# Mutating a nanobody against an MftR C-terminal domain-containing protein

The target is an MftR C-terminal domain-containing protein from Actinorhabdospora filicis, possibly just one domain of it. The binder is a 124-residue nanobody. All structures and outcomes here come from computer prediction, and real binding may differ.

Target sequence: MRELAIEDLRLLIGQRIGLEFVIPVALERLRDDPLSAGDLYPGDLLTAVLRVLATFWKAQPALACQLREILADVTDRPTEIADAIEAFSTGR

Starting nanobody: QVQLQESGGGLVQAGGSLKLSCTASGLTSSRILLGWFRQIARKKREFVASINVSNGSTNYLDSVKGRFIISRDDAKNTLYLQMNSLKPEDTAVYYCAAIEMKLRGGRDVLYLYWGQGTQVTVSS

This is the structural model for those sequences.
Amino acid sequence: MRELAIEDLRLLIGQRIGLEFVIPVALERLRDDPLSAGDLYPGDLLTAVLRVLATFWKAQPALACQLREILADVTDRPTEIADAIEAFSTGR
Amino acid sequence: QVQLQESGGGLVQAGGSLKLSCTASGLTSSRILLGWFRQIARKKREFVASINVSNGSTNYLDSVKGRFIISRDDAKNTLYLQMNSLKPEDTAVYYCAAIEMKLRGGRDVLYLYWGQGTQVTVSS
């Protein structure tokens, strides 16, 4: 038995495993700290969440709304985060 | 004390079928994802299939779509993987897994559990 840490969430999201479970939990963590980090860099979890396919977000509009609310508080947008925000915003 | 026990592995000819079972006990949440992973020799454990216990939705690794079918029997707490049209590249140790979402300290937390694994060998 193992509690999943931020890096575990990031890896599962990147592999599209269990998104209906992992995304709500990831959004809770990102609400507390949008730049929460796994093993790569500050904001790597947010970047992974933003790159989830548009079909998931279309099926989960309440979660998409929560993500937009989180983004409203993200003022520091390094290139990786800015690119991922654009991908999410264009419905990818 | 969560326990996952796989059964049904074995040796099968290419093109054949096999059905894996996994009995699950000790899960206490209503929000559970059950799934199968496999480990091909010298490679990382890879996702194969999952089913959401609450709503029955399923997901599959692209290379097994149309050949493998995940299902469960709620009354028996048993997860199944029907594997059809088996290929030698499906040879692996197959693991049952569970992701359980629990409320801890006012927030949702995910726990991951693994079975012991069952060998599937597909001969050409």
């Amino acid at each position: 038995m193992r509690e999943l840490a931020i890096e575990d969430l990031r890896l599962l999201i990147g592999q599209r495993i269990g998104l209906e479970f992992v995304i709500p939990v990831a959004l809770e963590r990102l609400r507390d700290d949008p730049l929460s980090a796994g093993d790569l860099y500050p904001g790597d979890l947010l970047t992974a969440v933003l790159r989830v396919l548009a079909t998931f977000w279309k099926a989960q509009p309440a979660l998409a709304c929560q993500l937009r609310e989180i983004l409203a508080d993200v003022t520091d947008r390094p290139t990786e985060i800015a690119d991922a925000i654009e991908a999410f915003s264009t419905g990818r | 004390q969560v326990q996952l026990q796989e059964s049904g592995g074995g040796l099968v000819q290419a093109g054949g079928s096999l059905k894996l079972s996994c009995t699950a006990s000790g899960l206490t949440s209503s929000r559970i994802l059950l799934g199968w992973f496999r480990q091909i020799a010298r490679k990382k454990r890879e996702f194969v299939a999952s089913i959401n216990v609450s709503n029955g939705s399923t997901n599959y690794l692209d290379s097994v779509k149309g050949r493998f079918i995940i299902s469960r029997d709620d009354a028996k707490n048993t997860l199944y993987l029907q594997m059809n049209s088996l290929k030698p590249e499906d040879t692996a140790v197959y693991y049952c897994a569970a992701i359980e979402m629990k409320l801890r300290g006012g927030r949702d937390v995910l726990y991951l559990y693994w079975g012991q694994g069952t060998q599937v060998t597909v001969s050409s």

Numbering is sequential along each chain, not an antibody scheme.

The nanobody's CDR3 runs along the target's N-terminus, where Leu110 and Leu112 make backbone hydrogen bonds with target Leu4 and Arg2. The Leu110 side chain nestles against target Leu4, Phe21, Val22 and Val25. Nanobody Leu33, Asn52 and Met101 also meet Phe21, while framework Phe37 and Phe47 cover target Ile17. Two CDR3 residues sit near like charges: Arg107 by target Arg29, and Asp108 by target Glu28.

Each mutant is built from and compared with the working design, the best so far. Mutations always refer to the nanobody.

## I32S + D108Y + L110P

The model suggests that I32S + D108Y + L110P leaves affinity far lower than before. No reliable pose emerges. Ile32 in CDR1 only grazes target Phe21, and Asp108 holds target Glu28 and Arg29 through backbone hydrogen bonds. Proline at 110 is a plausible culprit, since it lacks a backbone NH and leucine's reach.

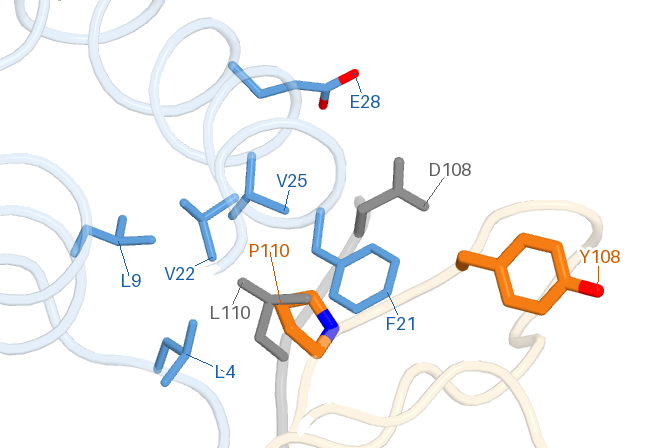
L110P and D108Y near target Leu4, Phe21, Val25 and Glu28, with old side chains gray, new ones orange and target residues blue. Each close-up shows one of several predicted models, with close polar atoms joined by dashes; a bond that most other predictions lack is treated as absent in the text.

## I32S + D108Y + Y111H

For I32S + D108Y + Y111H, the predicted verdict is favorable. Tyr108 keeps the backbone bonds while removing a negative charge beside target Glu28. His111 lies against target Met1 and Glu3, as tyrosine did, and adds a hydrogen bond to Glu3. Either change could help, while Ser32 still just brushes target Phe21. This becomes the working design.

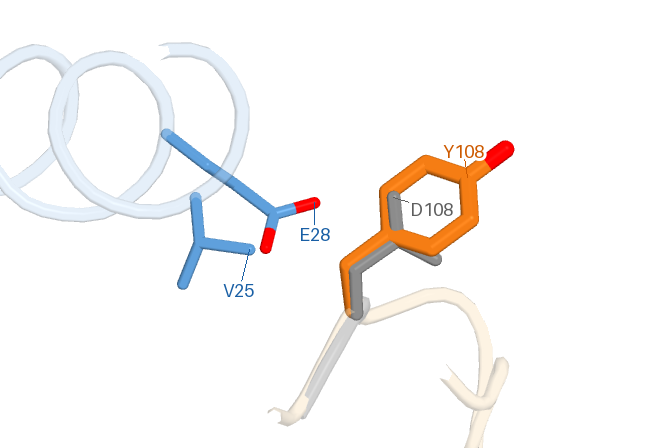
D108Y beside target Val25 and Glu28.

## N52L + L110P + H111P

With N52L + L110P + H111P, binding is likely to be much poorer. The model cannot place this mutant confidently. Leucine cannot reproduce the hydrogen bond that CDR2's Asn52 now makes to target Glu20, and consecutive prolines probably distort the stretch that pairs with the target's backbone.

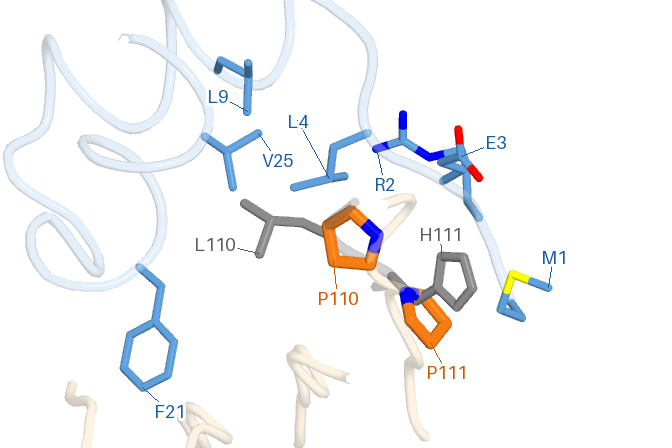
L110P and H111P laid onto the earlier pose, near target Met1, Glu3, Leu4 and Phe21.

## S32T + N59D

The model suggests that S32T + N59D raises affinity. Thr32 touches target Phe21 as lightly as serine did. In CDR2, Asn59 has no steady contact, whereas Asp59 just reaches target Arg16. Charge attraction may contribute, though such faint contacts explain little. Both mutations join the working design.

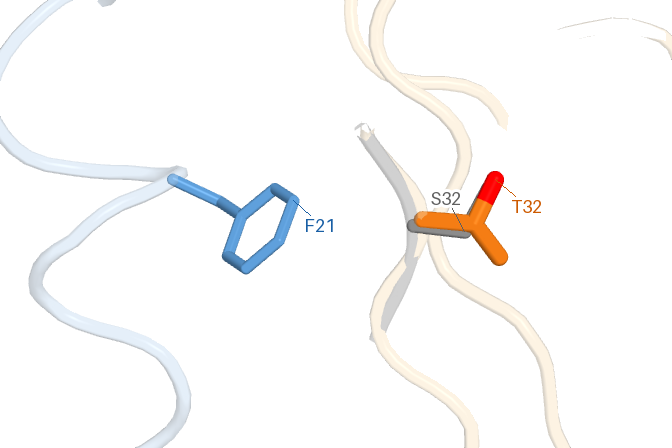
S32T beside target Phe21.

## D59Q + Y108V + Y113V

Looking at D59Q + Y108V + Y113V, the computed verdict is unfavorable. Gln59 gains hydrogen bonds to the backbone of target Arg16 and Gly18, Val108 adds contact with target Val25, and Val113 stays on target Met1. However, His111 loses its bond to target Glu3, which, with the lost charge at 59, may outweigh the gains.

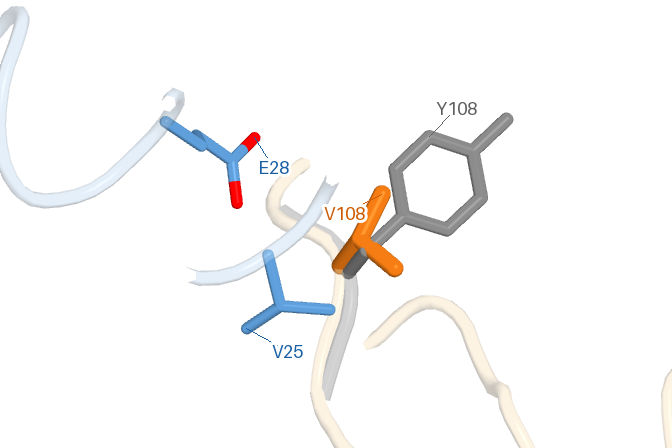
Y108V beside target Val25 and Glu28.

## L33R + N52E + R107K

If L33R + N52E + R107K is introduced, much weaker binding is expected. No dependable pose is found. Arg33 would put a charge at leucine's nonpolar contact with target Phe21, and Glu52 could repel target Glu20. Lysine keeps the charge with which Arg107 now pairs with target Asp32, so it seems the mildest change.

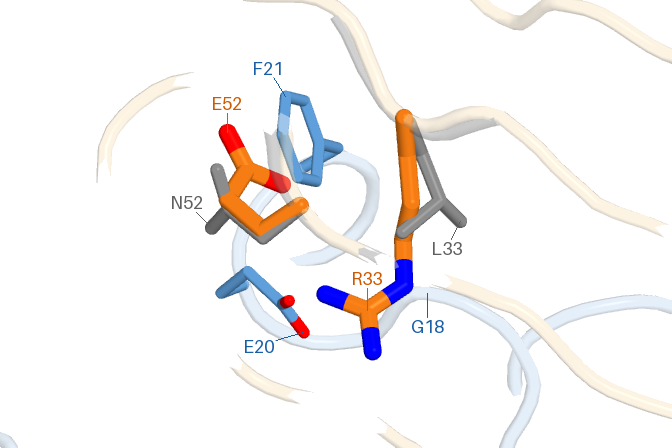
L33R and N52E laid onto the earlier pose, near target Gly18, Glu20 and Phe21.

## R31Y + Y108F + H111F

In the model, R31Y + Y108F + H111F leaves affinity far lower. Position 31 in CDR1 still only skims target Phe21, and Phe108 keeps tyrosine's contacts. Phe111 stays against target Met1 and Glu3 but cannot hydrogen-bond through its ring, and nanobody Met101 slips off Phe21. These two losses may account for the drop.

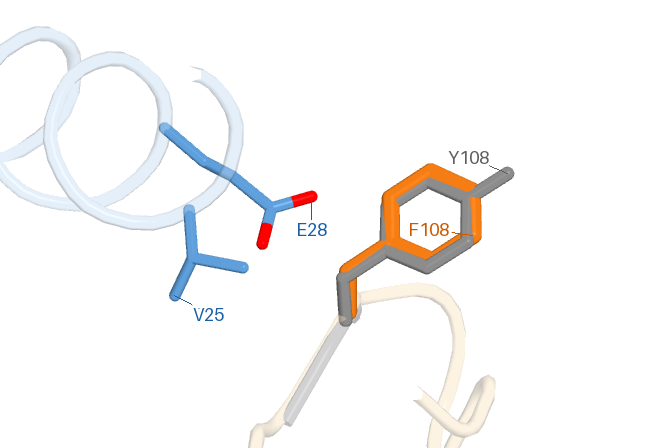
Y108F beside target Val25 and Glu28.

## T32V + R107Y

For T32V + R107Y, the predicted verdict is neutral. Val32 remains at the fringe of target Phe21. Tyr107 gives up the salt bridge to target Asp32, but rests on target Glu28 and Arg29 without repelling the latter. The effects may cancel, and the working design is unchanged.

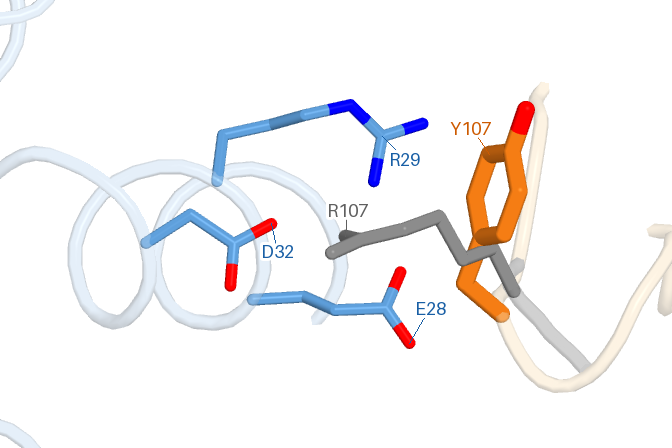
R107Y among target Glu28, Arg29 and Asp32.

## L33E + N52K + L110D

With L33E + N52K + L110D, binding is likely to be far poorer. The pose becomes uncertain. Lys52 could in principle pair with target Glu20, but both leucines on target Phe21 become acids. Burying carboxylates against a nonpolar surface costs them their water, a probable penalty here.

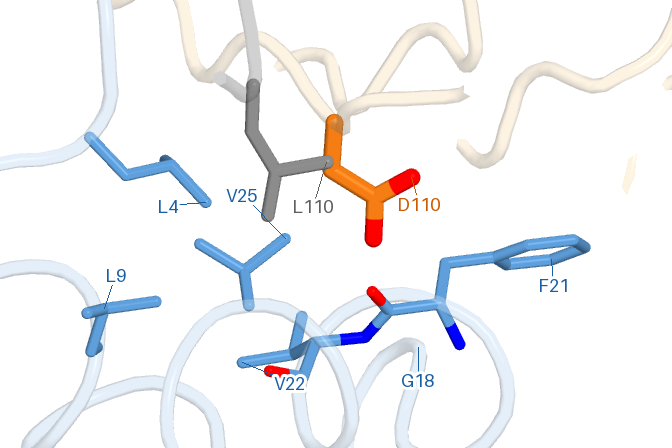
L110D near target Leu4, Phe21, Val22 and Val25.

## L33W + N52V + D59N

The model suggests that L33W + N52V + D59N sharply lowers affinity. Trp33 extends beyond target Phe21 to Ile17 and Gly18, and Asn59 still grazes target Arg16. Yet Val52 cannot bond to target Glu20, and His111 loses its bond to target Glu3. Broader nonpolar contact apparently fails to compensate.

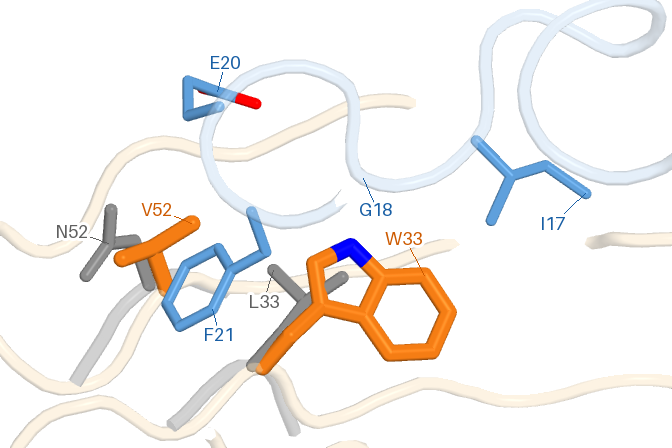
L33W and N52V near target Ile17, Gly18, Glu20 and Phe21.

## R107N + L110H

Looking at R107N + L110H, the computed verdict is strongly unfavorable. The nanobody docks differently. Asn107 loses arginine's salt bridge and has no steady contact. His110 leaves leucine's site for target Pro24 and a backbone bond to target Glu28, suggesting that the original patch suits a polar ring poorly.

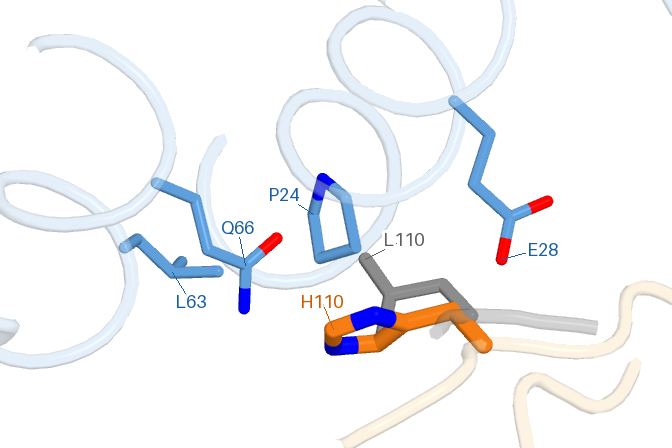
L110H with the old binder laid onto the new pose, near target Pro24, Glu28, Leu63 and Gln66.

## N52W + V109Q + L112Y

If N52W + V109Q + L112Y is made, far weaker binding is expected. No convincing pose forms. Tryptophan may crowd the space by target Glu20 and Phe21. The other mutations enlarge CDR3 residues lying on target Glu3 and Leu4, possibly upsetting the backbone pairing.

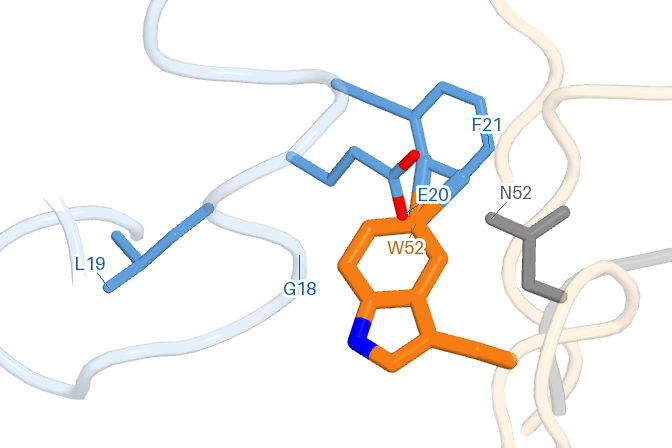
N52W near target Gly18, Leu19, Glu20 and Phe21.

## R104K + L110F

The model suggests that R104K + L110F leaves affinity much lower. Although both mutations look conservative, the pose is unreliable. Lysine might not reproduce the salt bridge from CDR3's Arg104 to target Glu3, and a rigid phenyl ring may not fit where Leu110 sits.

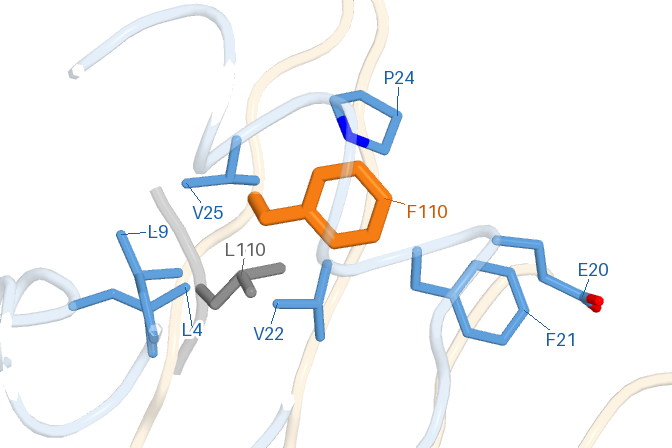
L110F near target Leu4, Phe21, Val22 and Val25.

## T32S + M101L

For T32S + M101L, the predicted verdict is unfavorable. Position 32 keeps its light touch on target Phe21. Met101 lies firmly on that ring, whereas the shorter, branched Leu101 only skims it and target Val25. His111 also loses its bond to target Glu3, so looser contact at both sites may be responsible.

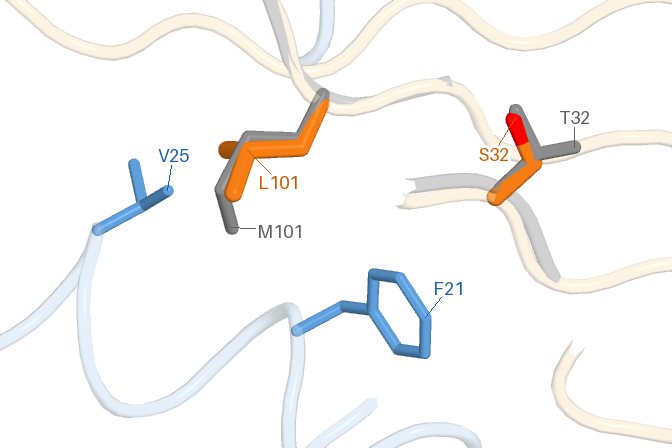
M101L and T32S near target Phe21 and Val25.

## T32S + M101L + H111Y

With T32S + M101L + H111Y, binding is likely to be far poorer. Only Tyr111 distinguishes this from the previous mutant, so the steeper decline points to that residue. Tyrosine covers target Met1 and Glu3 without a hydrogen bond. Since the previous mutant also lacks that bond, the contacts do not fully explain histidine's advantage.

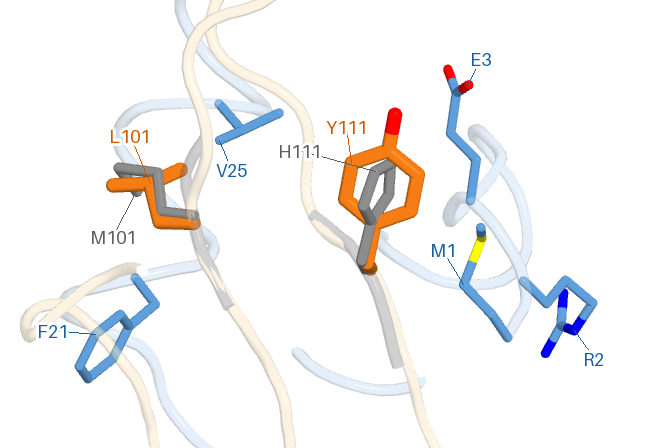
H111Y and M101L near target Met1, Glu3, Phe21 and Val25.

## T32S + N55D + H111Y

In the model, T32S + N55D + H111Y greatly reduces affinity. Ser32 still brushes target Phe21, and CDR2 position 55 has no steady contact before or after. Target Glu3 loses both its hydrogen bond from position 111 and its salt bridge from nanobody Arg104, the likeliest explanation.

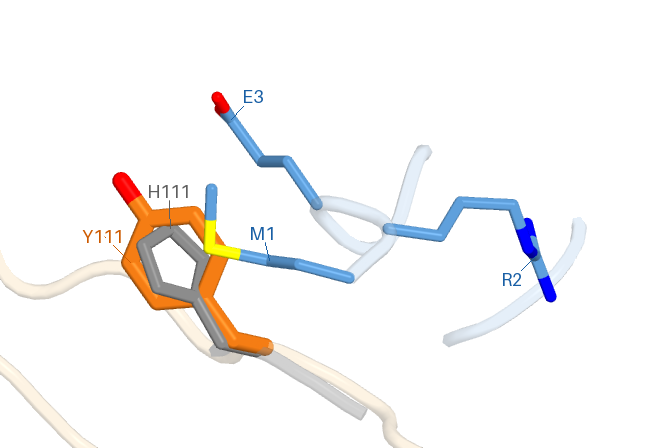
H111Y beside target Met1, Arg2 and Glu3.

## L33N + N52S + L110S

Looking at L33N + N52S + L110S, the computed verdict is strongly unfavorable. The pose shifts. Asn33 still meets target Phe21, but Ser52 only grazes target Glu20, and Ser110 moves to target Pro24. Small polar side chains probably cannot hold the nonpolar patch.

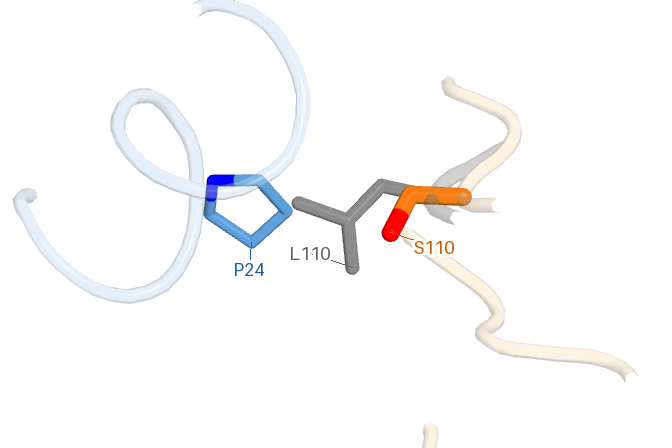
L110S with the old binder laid onto the new pose, near target Pro24.

## What the target wants from a binder

The best design overall carries I32T + N59D + D108Y + Y111H. It has a confidently modelled interface and is predicted to bind far better than the starting nanobody.

Final nanobody: QVQLQESGGGLVQAGGSLKLSCTASGLTSSRTLLGWFRQIARKKREFVASINVSNGSTDYLDSVKGRFIISRDDAKNTLYLQMNSLKPEDTAVYYCAAIEMKLRGGRYVLHLYWGQGTQVTVSS

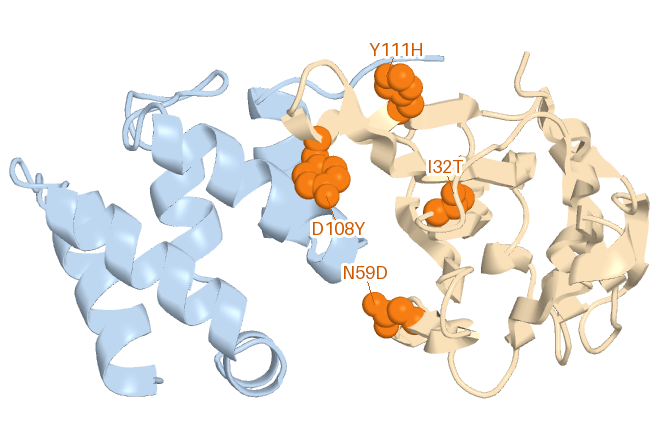
The final complex, with the target pale blue, the nanobody pale orange and side chains that differ from the start as orange spheres.

The predictions favor a nonpolar core around target Phe21, formed by nanobody Leu33, Met101 and Leu110, with Phe37 and Phe47 covering target Ile17. They also favor keeping the backbone pairing of positions 110 and 112 with the target's N-terminus. Every mutant replacing Leu110 fares far worse in the model, though each carries other mutations too.

Around that core, the model prefers polar partners for the target's acids: His111 and Arg104 for Glu3, and Asn52 for Glu20. An uncharged Tyr108 beside target Glu28 and an acidic Asp59 near target Arg16 accompany predicted gains, although neither is tested alone. Positions 32 and 107 appear more tolerant.

The predictions argue against proline in the pairing stretch, charged or ill-fitting side chains on the nonpolar patch, tyrosine or phenylalanine at 111, and extra contact gained at the cost of the bonds to target Glu3 and Glu20.